# Side-chain changes in a minibinder against a MazG domain protein

A helical surface rich in alanine offers a binder little side-chain bulk to grip, and any charged or amide groups covered along with it need partners to replace the water they lose. This is the problem posed by the site on the target, a MazG nucleotide pyrophosphohydrolase domain-containing protein. All structures and binding effects described here are computed, and none has been tested in the laboratory.

Target sequence: MIPDAKTDREYQAYERDRLTKAANDNTQSAAPAYTHAAAINIFAADCHARSRKAGWYTDLATGKALDRNVPEMLMLIVSEVSEAMEGFRKKMDDDKLPHRKMMEVELADAMIRIGDLATFMGYDLGGAIIEKMAYNDNREDHKIENRLKAGGKAF

Starting 86-residue minibinder: MTLEELLEASSRAGDMETLESLRKAFIARLREEAGDEESDVFVESAVKNMLMSVEKAKKLGRSFEDIRSIVVAYMFGIKLRIQASQ

Structure prediction before any mutation:
Amino acid sequence: MIPDAKTDREYQAYERDRLTKAANDNTQSAAPAYTHAAAINIFAADCHARSRKAGWYTDLATGKALDRNVPEMLMLIVSEVSEAMEGFRKKMDDDKLPHRKMMEVELADAMIRIGDLATFMGYDLGGAIIEKMAYNDNREDHKIENRLKAGGKAF
Amino acid sequence: MTLEELLEASSRAGDMETLESLRKAFIARLREEAGDEESDVFVESAVKNMLMSVEKAKKLGRSFEDIRSIVVAYMFGIKLRIQASQ
Repeated sequence: MIPDAKTDREYQAYERDRLTKAANDNTQSAAPAYTHAAAINIFAADCHARSRKAGWYTDLATGKALDRNVPEMLMLIVSEVSEAMEGFRKKMDDDKLPHRKMMEVELADAMIRIGDLATFMGYDLGGAIIEKMAYNDNREDHKIENRLKAGGKAF
Repeated sequence: MTLEELLEASSRAGDMETLESLRKAFIARLREEAGDEESDVFVESAVKNMLMSVEKAKKLGRSFEDIRSIVVAYMFGIKLRIQASQ
């Protein structure tokens, strides 16, 4: 809690510095953020390369490049999340990796599909993630004070 | 220079000109070492992402050290992936 003794001018300076640091932390924040973004993008590139090798971007009957339906690819991601929910609700282990929970594996499957899609679209997924996380740290509707007000977000 | 030697040199680069020269050499070496379709797809996708990350960092006014960290992080992960497919 900030002491009541701060002047309005000092408090305004404090708030500017806090907001500036929050805006910069994810992008000027050293190795952790950049390491996360690079790792995510390398993972995504790997997902996509493996997906292409498995033939998911080639019409197997003709050998020609397959135009992938992006809404379909999005719904396949949703299907993995739906399976994760089912696995959690029924407290299931995974069929193919029985040493892991089904929810754990279905979340992994969703991430693999997301990585493939993001690379297919040419997106900087890792960069987008670290930028959005920094933005969320500073959102007025994510601040605990604002969430406690009437009409604030519960989630 | 090998991928490992280029990575080591890049981690110790003292300025942007040196870092960019080493990055370009690393990319050229990656393309020489990729020998199959999967590796080629991976390399081009990962290189595109590295360049986008560097360009974004430059536009945001990030320090040389931050940009070096980005390049080195990509070099490390890309090298490991390519070596695993050999």

The binder meets the target mainly through its third and fourth helices. Each mutant is built from the best design so far and compared with it, and every change refers to a binder residue.

## 1. Gly35Asn

Gly35Asn is predicted to make little difference and is not kept. Neither glycine nor asparagine makes a lasting contact with the target from this loop position.

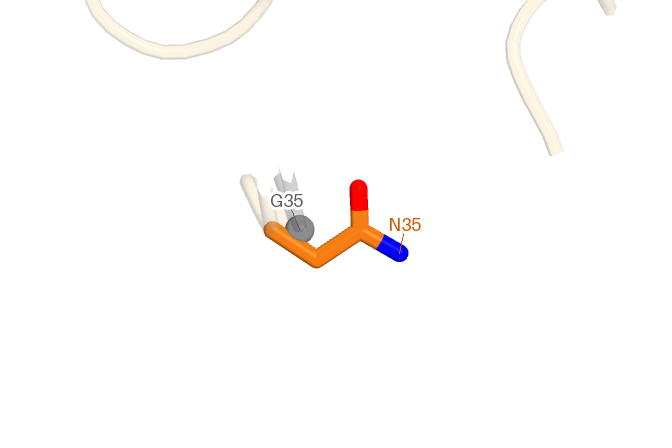
Gly35Asn, with the old residue gray and the new one orange; target residues, blue in the close-ups, are too distant to appear here. The close-ups each come from a single predicted structure, whose polar contacts are dashed; the description keeps to bonds found in a majority of the models.

## 2. Phe76Glu

With Phe76Glu the modelled interface improves, and this mutant becomes the best design so far. Position 76 in helix 4 has no consistent target contact before or after, so the contacts do not explain the gain.

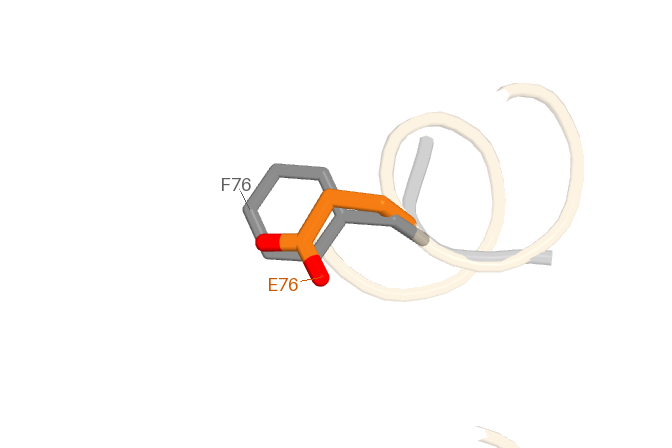
Phe76Glu, with no target residue near enough to draw.

## 3. Glu38Lys

The calculation strongly disfavors Glu38Lys. In helix 3, the glutamate lies against target Ala49 and Lys53 and forms a salt bridge with the latter, despite the like charge of target Asp46 nearby. Lysine holds none of these contacts, probably because reversing the charge turns attraction to Lys53 into repulsion.

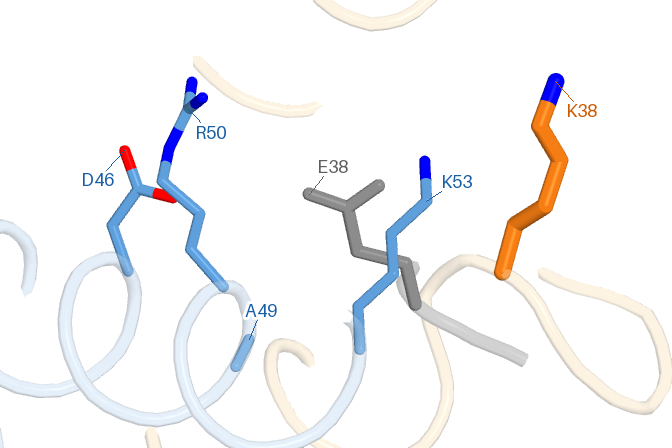
Glu38Lys beside target Asp46, Ala49, Arg50 and Lys53.

## 4. Asp66Trp

Asp66Trp has a large negative predicted effect. The helix 4 aspartate rests against target Tyr34. Tryptophan keeps that contact and also reaches target Ala31, but binder Arg62 loses its hydrogen bond to Tyr34. The bulky indole may disturb a polar arrangement worth more than the added surface.

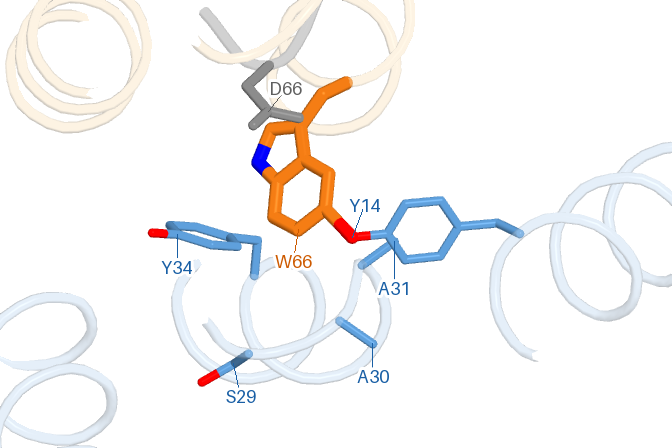
Asp66Trp with nearby target residues, including Ala31 and Tyr34.

## 5. Ser45Ala, Lys48Arg and Ser69Leu

Together, Ser45Ala, Lys48Arg and Ser69Leu are predicted to be helpful, and all are carried forward. In helix 3, alanine keeps serine's contact with target Ala45, removing a hydroxyl from beside a methyl group. Lysine only grazes target Gly122, whereas arginine hydrogen-bonds to the backbone of target Thr119. In helix 4, leucine turns a marginal contact with target Ala31 into nonpolar packing against Ala31 and Tyr34. Each change is chemically plausible, but their contributions cannot be separated.

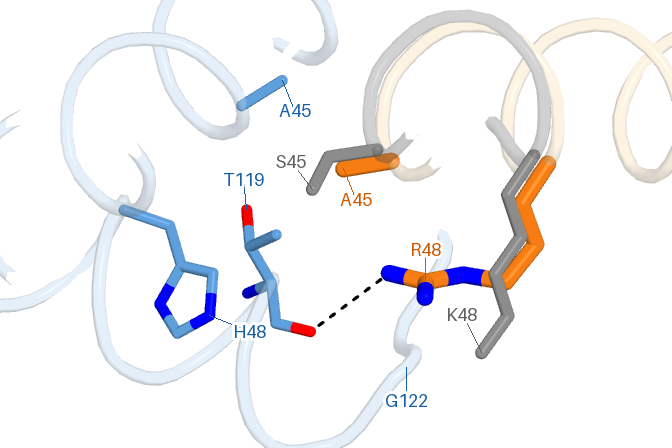
Ser45Ala and Lys48Arg with target Ala45, His48, Thr119 and Gly122.

## 6. Phe42Trp

The modelled interface deteriorates sharply with Phe42Trp. From helix 3, phenylalanine spans target Ile42, Ala45 and Asp46. Tryptophan retains Ala45 and Asp46 but loses Ile42, suggesting that the larger ring cannot settle against this hydrophobic side chain.

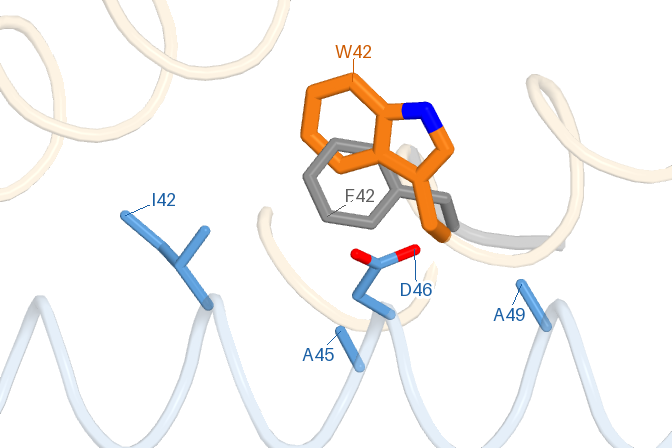
Phe42Trp facing target Ile42, Ala45, Asp46 and Ala49.

## 7. Glu38Asp

Glu38Asp is predicted to be harmful. Aspartate preserves the salt bridge to target Lys53 but, being a methylene shorter, no longer lies against target Ala49. The penalty is smaller than for lysine, which suggests that both charge and reach matter here.

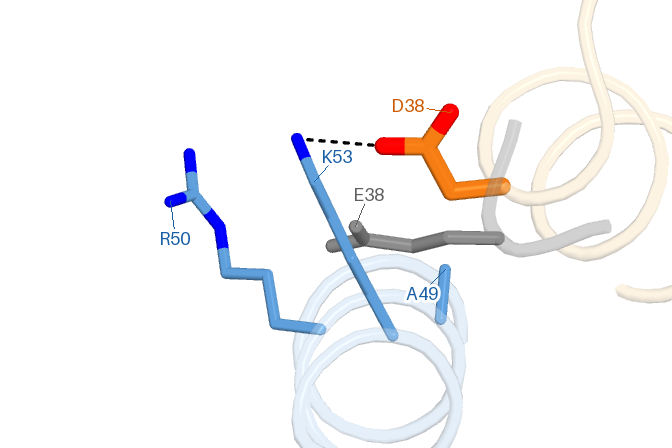
Glu38Asp near target Ala49, Arg50 and Lys53.

## 8. Tyr74Phe

Tyr74Phe is heavily disfavored by the calculation. This helix 4 ring still contacts target Ala38, Asn41 and Ile42, but its hydrogen bond to Asn41 disappears with the hydroxyl. Binder Asn49 gains a hydrogen bond to the backbone of Asn41, and binder Ser53 also bonds to that residue. These apparently cannot substitute for the bond from tyrosine.

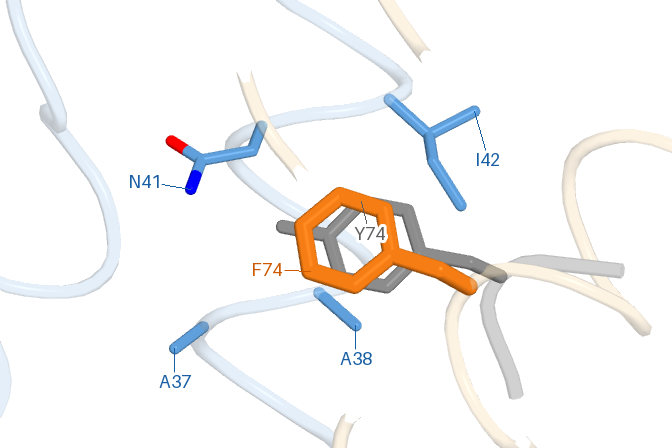
Tyr74Phe with target Ala37, Ala38, Asn41 and Ile42.

## 9. Phe42Tyr, Arg48His and Asn49Ile

The combined predicted effect of Phe42Tyr, Arg48His and Asn49Ile, all in helix 3, is strongly negative. Tyrosine keeps the ring's contacts with target Ile42, Ala45 and Asp46, and isoleucine stays against target Asn41, though without an amide to offer it. The shorter histidine loses arginine's bond to the target Thr119 backbone, and binder Leu69 parts from target Tyr34. No single change can be blamed from this mutant alone.

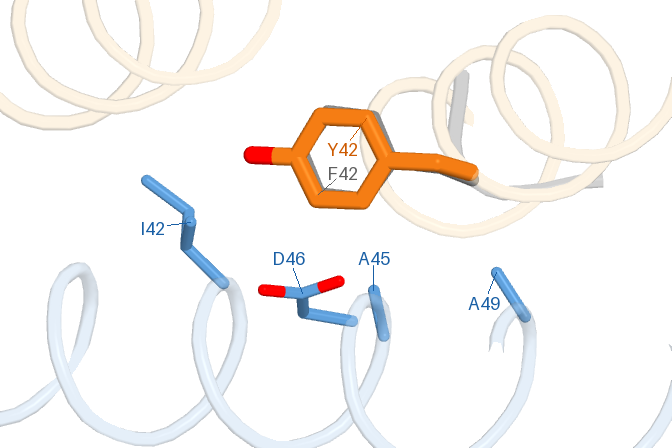
Phe42Tyr beside target Ile42, Ala45, Asp46 and Ala49.

## 10. Asn49Gln, Ser53Asn and Lys56Ala

With Asn49Gln, Ser53Asn and Lys56Ala in helix 3, the modelled interface deteriorates. Glutamine remains against target Asn41 and adds a hydrogen bond to target Thr119, while position 53 only skims the target with either residue. Alanine gives up lysine's salt bridge to target Glu131, and binder Ile78 loses contact with target Ile42. These losses may outweigh the new bond.

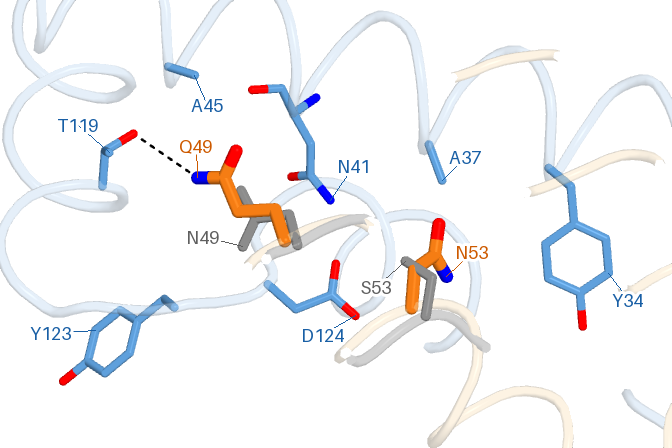
Asn49Gln and Ser53Asn among target residues including Asn41, Thr119 and Asp124.

## 11. Leu69Tyr

Leu69Tyr is predicted to be harmless but no better, so leucine stays. Both side chains cover target Ala31 and Tyr34. Tyrosine adds a hydrogen bond to target Thr35, and binder Arg62 gains one to target Asn24, but these may only repay the cost of displacing water.

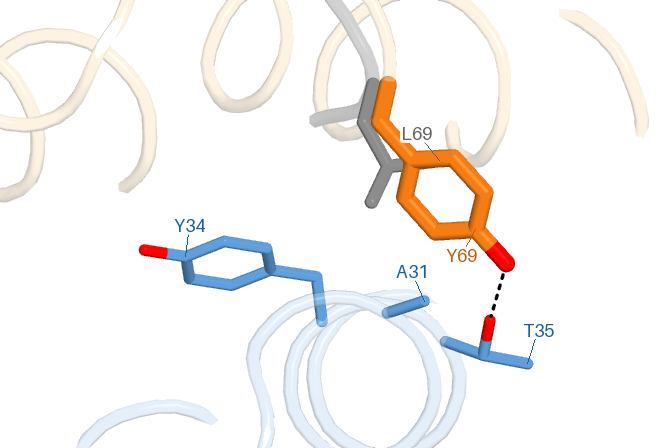
Leu69Tyr with target Ala31, Tyr34 and Thr35.

## 12. Ala46Gln

Ala46Gln is predicted to be very harmful. The helix 3 alanine only brushes target Ala45, yet the glutamine mutant cannot be placed reliably on the target. Its contacts are therefore unknown, although a lack of room for the longer side chain is a possible cause.

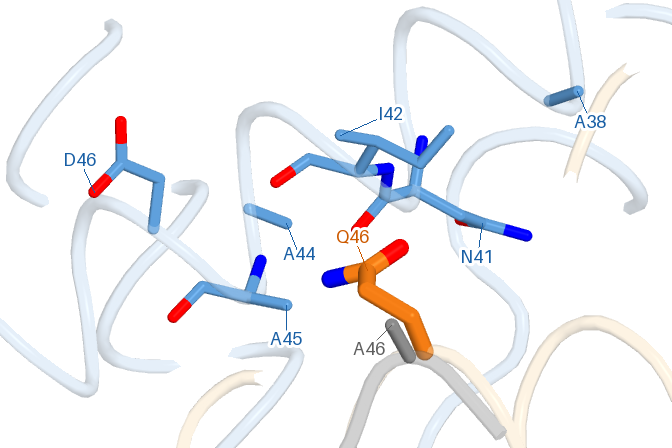
Ala46Gln laid onto the earlier design's pose, near target Asn41, Ile42 and Ala45.

## 13. Val41Trp, Phe42Val and Met52Trp

Val41Trp, Phe42Val and Met52Trp in helix 3 are together strongly disfavored by the calculation. The tryptophans find no new partners: position 41 still meets target Ala49 and Arg52, and position 52 still meets target Asp124. Valine at 42 loses target Ile42 and scarcely reaches Ala45 and Asp46, while binder Arg48 loses its bond to target Thr119. Removing the phenyl ring plausibly contributes, but that change is not isolated.

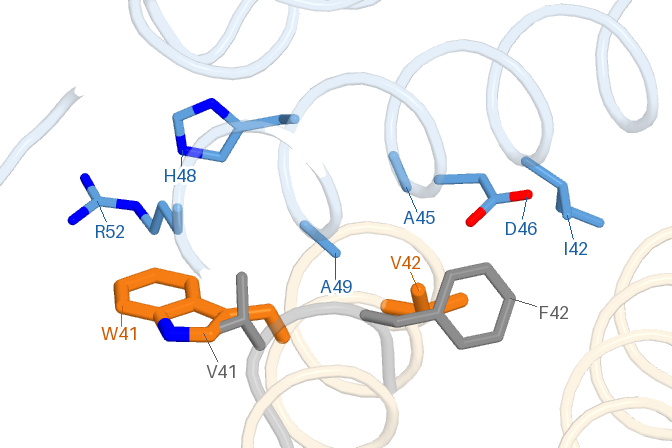
Phe42Val and Val41Trp with target residues including Ile42, Ala45, Ala49 and Arg52.

## 14. Glu38Ile

Glu38Ile makes the modelled interface deteriorate markedly. Isoleucine keeps neither the salt bridge to target Lys53 nor the packing against Lys53 and Ala49. Binder Asn49 gains a hydrogen bond to the target Asn41 backbone, and binder Met52 reaches target Gly122, without making up the loss. As with lysine, the missing carboxylate is the likely cause.

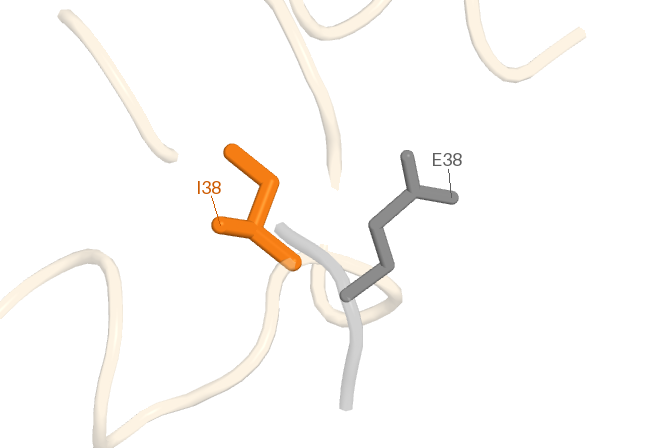
Glu38Ile, with the old binder laid onto the new pose and no target residue close enough to draw.

## 15. Ala73Leu

The predicted effect of Ala73Leu is positive, and it joins the best design so far. Alanine in helix 4 lies just within reach of target Thr35, Ala38 and Ile42, whereas leucine sits against target Tyr34. Binder Asn49 also gains a hydrogen bond to the target Asn41 backbone. Added nonpolar contact with the tyrosine ring probably contributes to the gain.

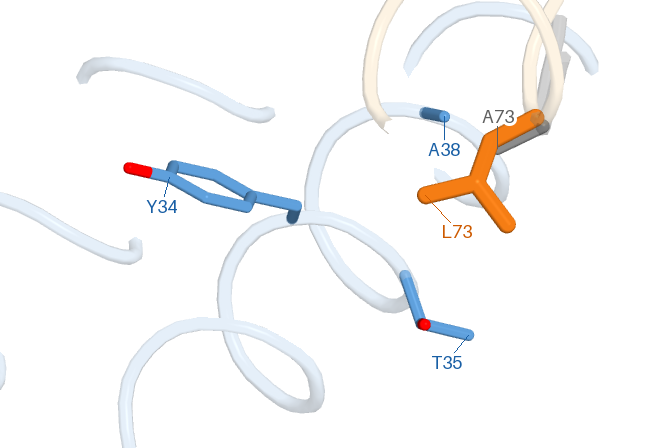
Ala73Leu next to target Tyr34, Thr35 and Ala38.

## 16. Glu38Tyr, Phe42Val and Tyr74Phe

Combining Glu38Tyr, Phe42Val and Tyr74Phe is predicted to be severely harmful. No dependable bound arrangement emerges, so the new contacts cannot be described. The mutant lacks the carboxylate that pairs with target Lys53, the helix 3 ring that covers target Ile42 and the hydroxyl that bonds to target Asn41, and any of these losses may contribute.

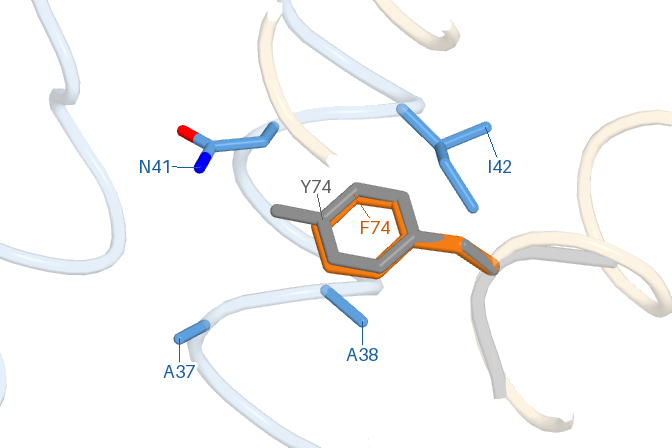
Tyr74Phe laid onto the earlier design's pose, with target Ala37, Ala38, Asn41 and Ile42.

## 17. Leu60Phe, Leu69Val and Leu73Phe

Leu60Phe, Leu69Val and Leu73Phe are jointly disfavored by the calculation. Position 60 in helix 3, previously without a stable partner, now meets target Asn24, and binder Arg62 reaches target Gln28. However, valine at 69 loses target Ala31 and only grazes Thr35, while phenylalanine at 73 trades target Tyr34 for Thr35, Ala38 and Ala39. Binder Ile78 also separates from target Ile42. The new contacts seem worth less than those they replace.

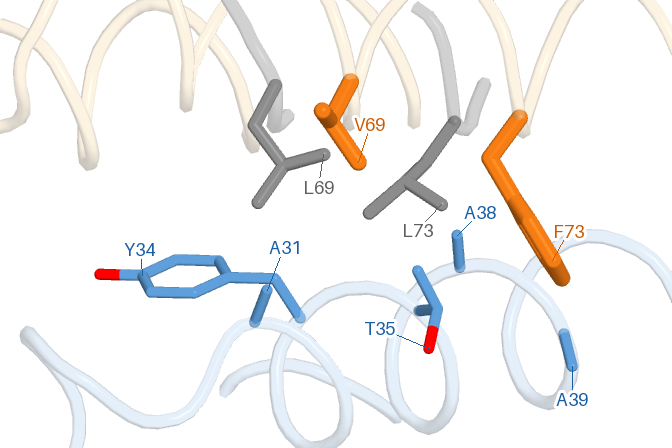
Leu73Phe and Leu69Val with target Ala31, Tyr34, Thr35, Ala38 and Ala39.

## 18. Phe42Tyr

On its own, Phe42Tyr has a strongly negative predicted effect. The ring still meets target Ala45 and Asp46, but both it and binder Ile78 lose target Ile42. Tyrosine keeps that contact in mutant 9, which also fares poorly, so the underlying difficulty may be accommodating a hydroxyl in a spot suited to a plain phenyl ring.

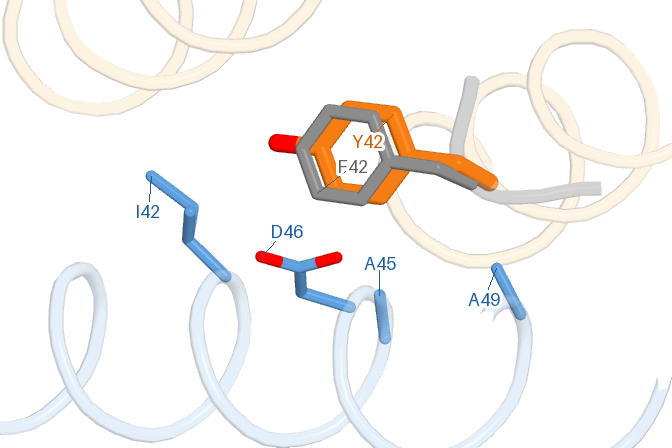
Phe42Tyr with target Ile42, Ala45, Asp46 and Ala49.

## What the target wants from a binder

The best design overall is mutant 15, which carries Ser45Ala, Lys48Arg, Ser69Leu, Ala73Leu and Phe76Glu. It is predicted to be far better than the starting design, and its interface is modelled with confidence.

Final sequence: MTLEELLEASSRAGDMETLESLRKAFIARLREEAGDEESDVFVEAAVRNMLMSVEKAKKLGRSFEDIRLIVVLYMEGIKLRIQASQ

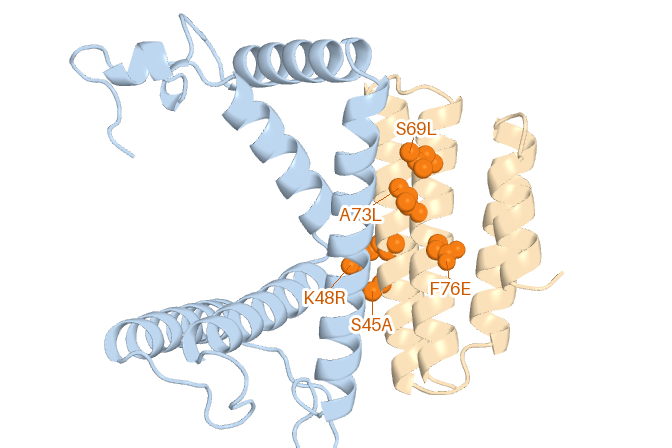
The final complex, with the target pale blue, the binder pale orange and side chains that differ from the start as orange spheres.

The predictions favor an interface carried by binder Glu38, Phe42 and Tyr74. Position 38 appears to need an acid long enough to cover target Ala49 while pairing with Lys53. Position 42 suits an unsubstituted phenyl ring over target Ile42 and Ala45, and position 74 a ring whose hydroxyl bonds to target Asn41.

Around these, the calculation favors leucine at 73 and aspartate over tryptophan at 66, both against target Tyr34, with leucine or tyrosine at 69 against target Ala31. Binder Ala45, Arg48 bonded to the target Thr119 backbone, and Lys56 paired with target Glu131 are supported only by combined changes. Binder Glu76 is favored for reasons the contacts do not reveal.

The predictions argue against removing or shortening the acid at 38, resizing or hydroxylating the ring at 42, dropping the hydroxyl at 74, and adding bulk at 46 or 66. In these models, extra contacts elsewhere do not compensate for losing the salt bridge from binder Glu38 or the hydrogen bond from binder Tyr74.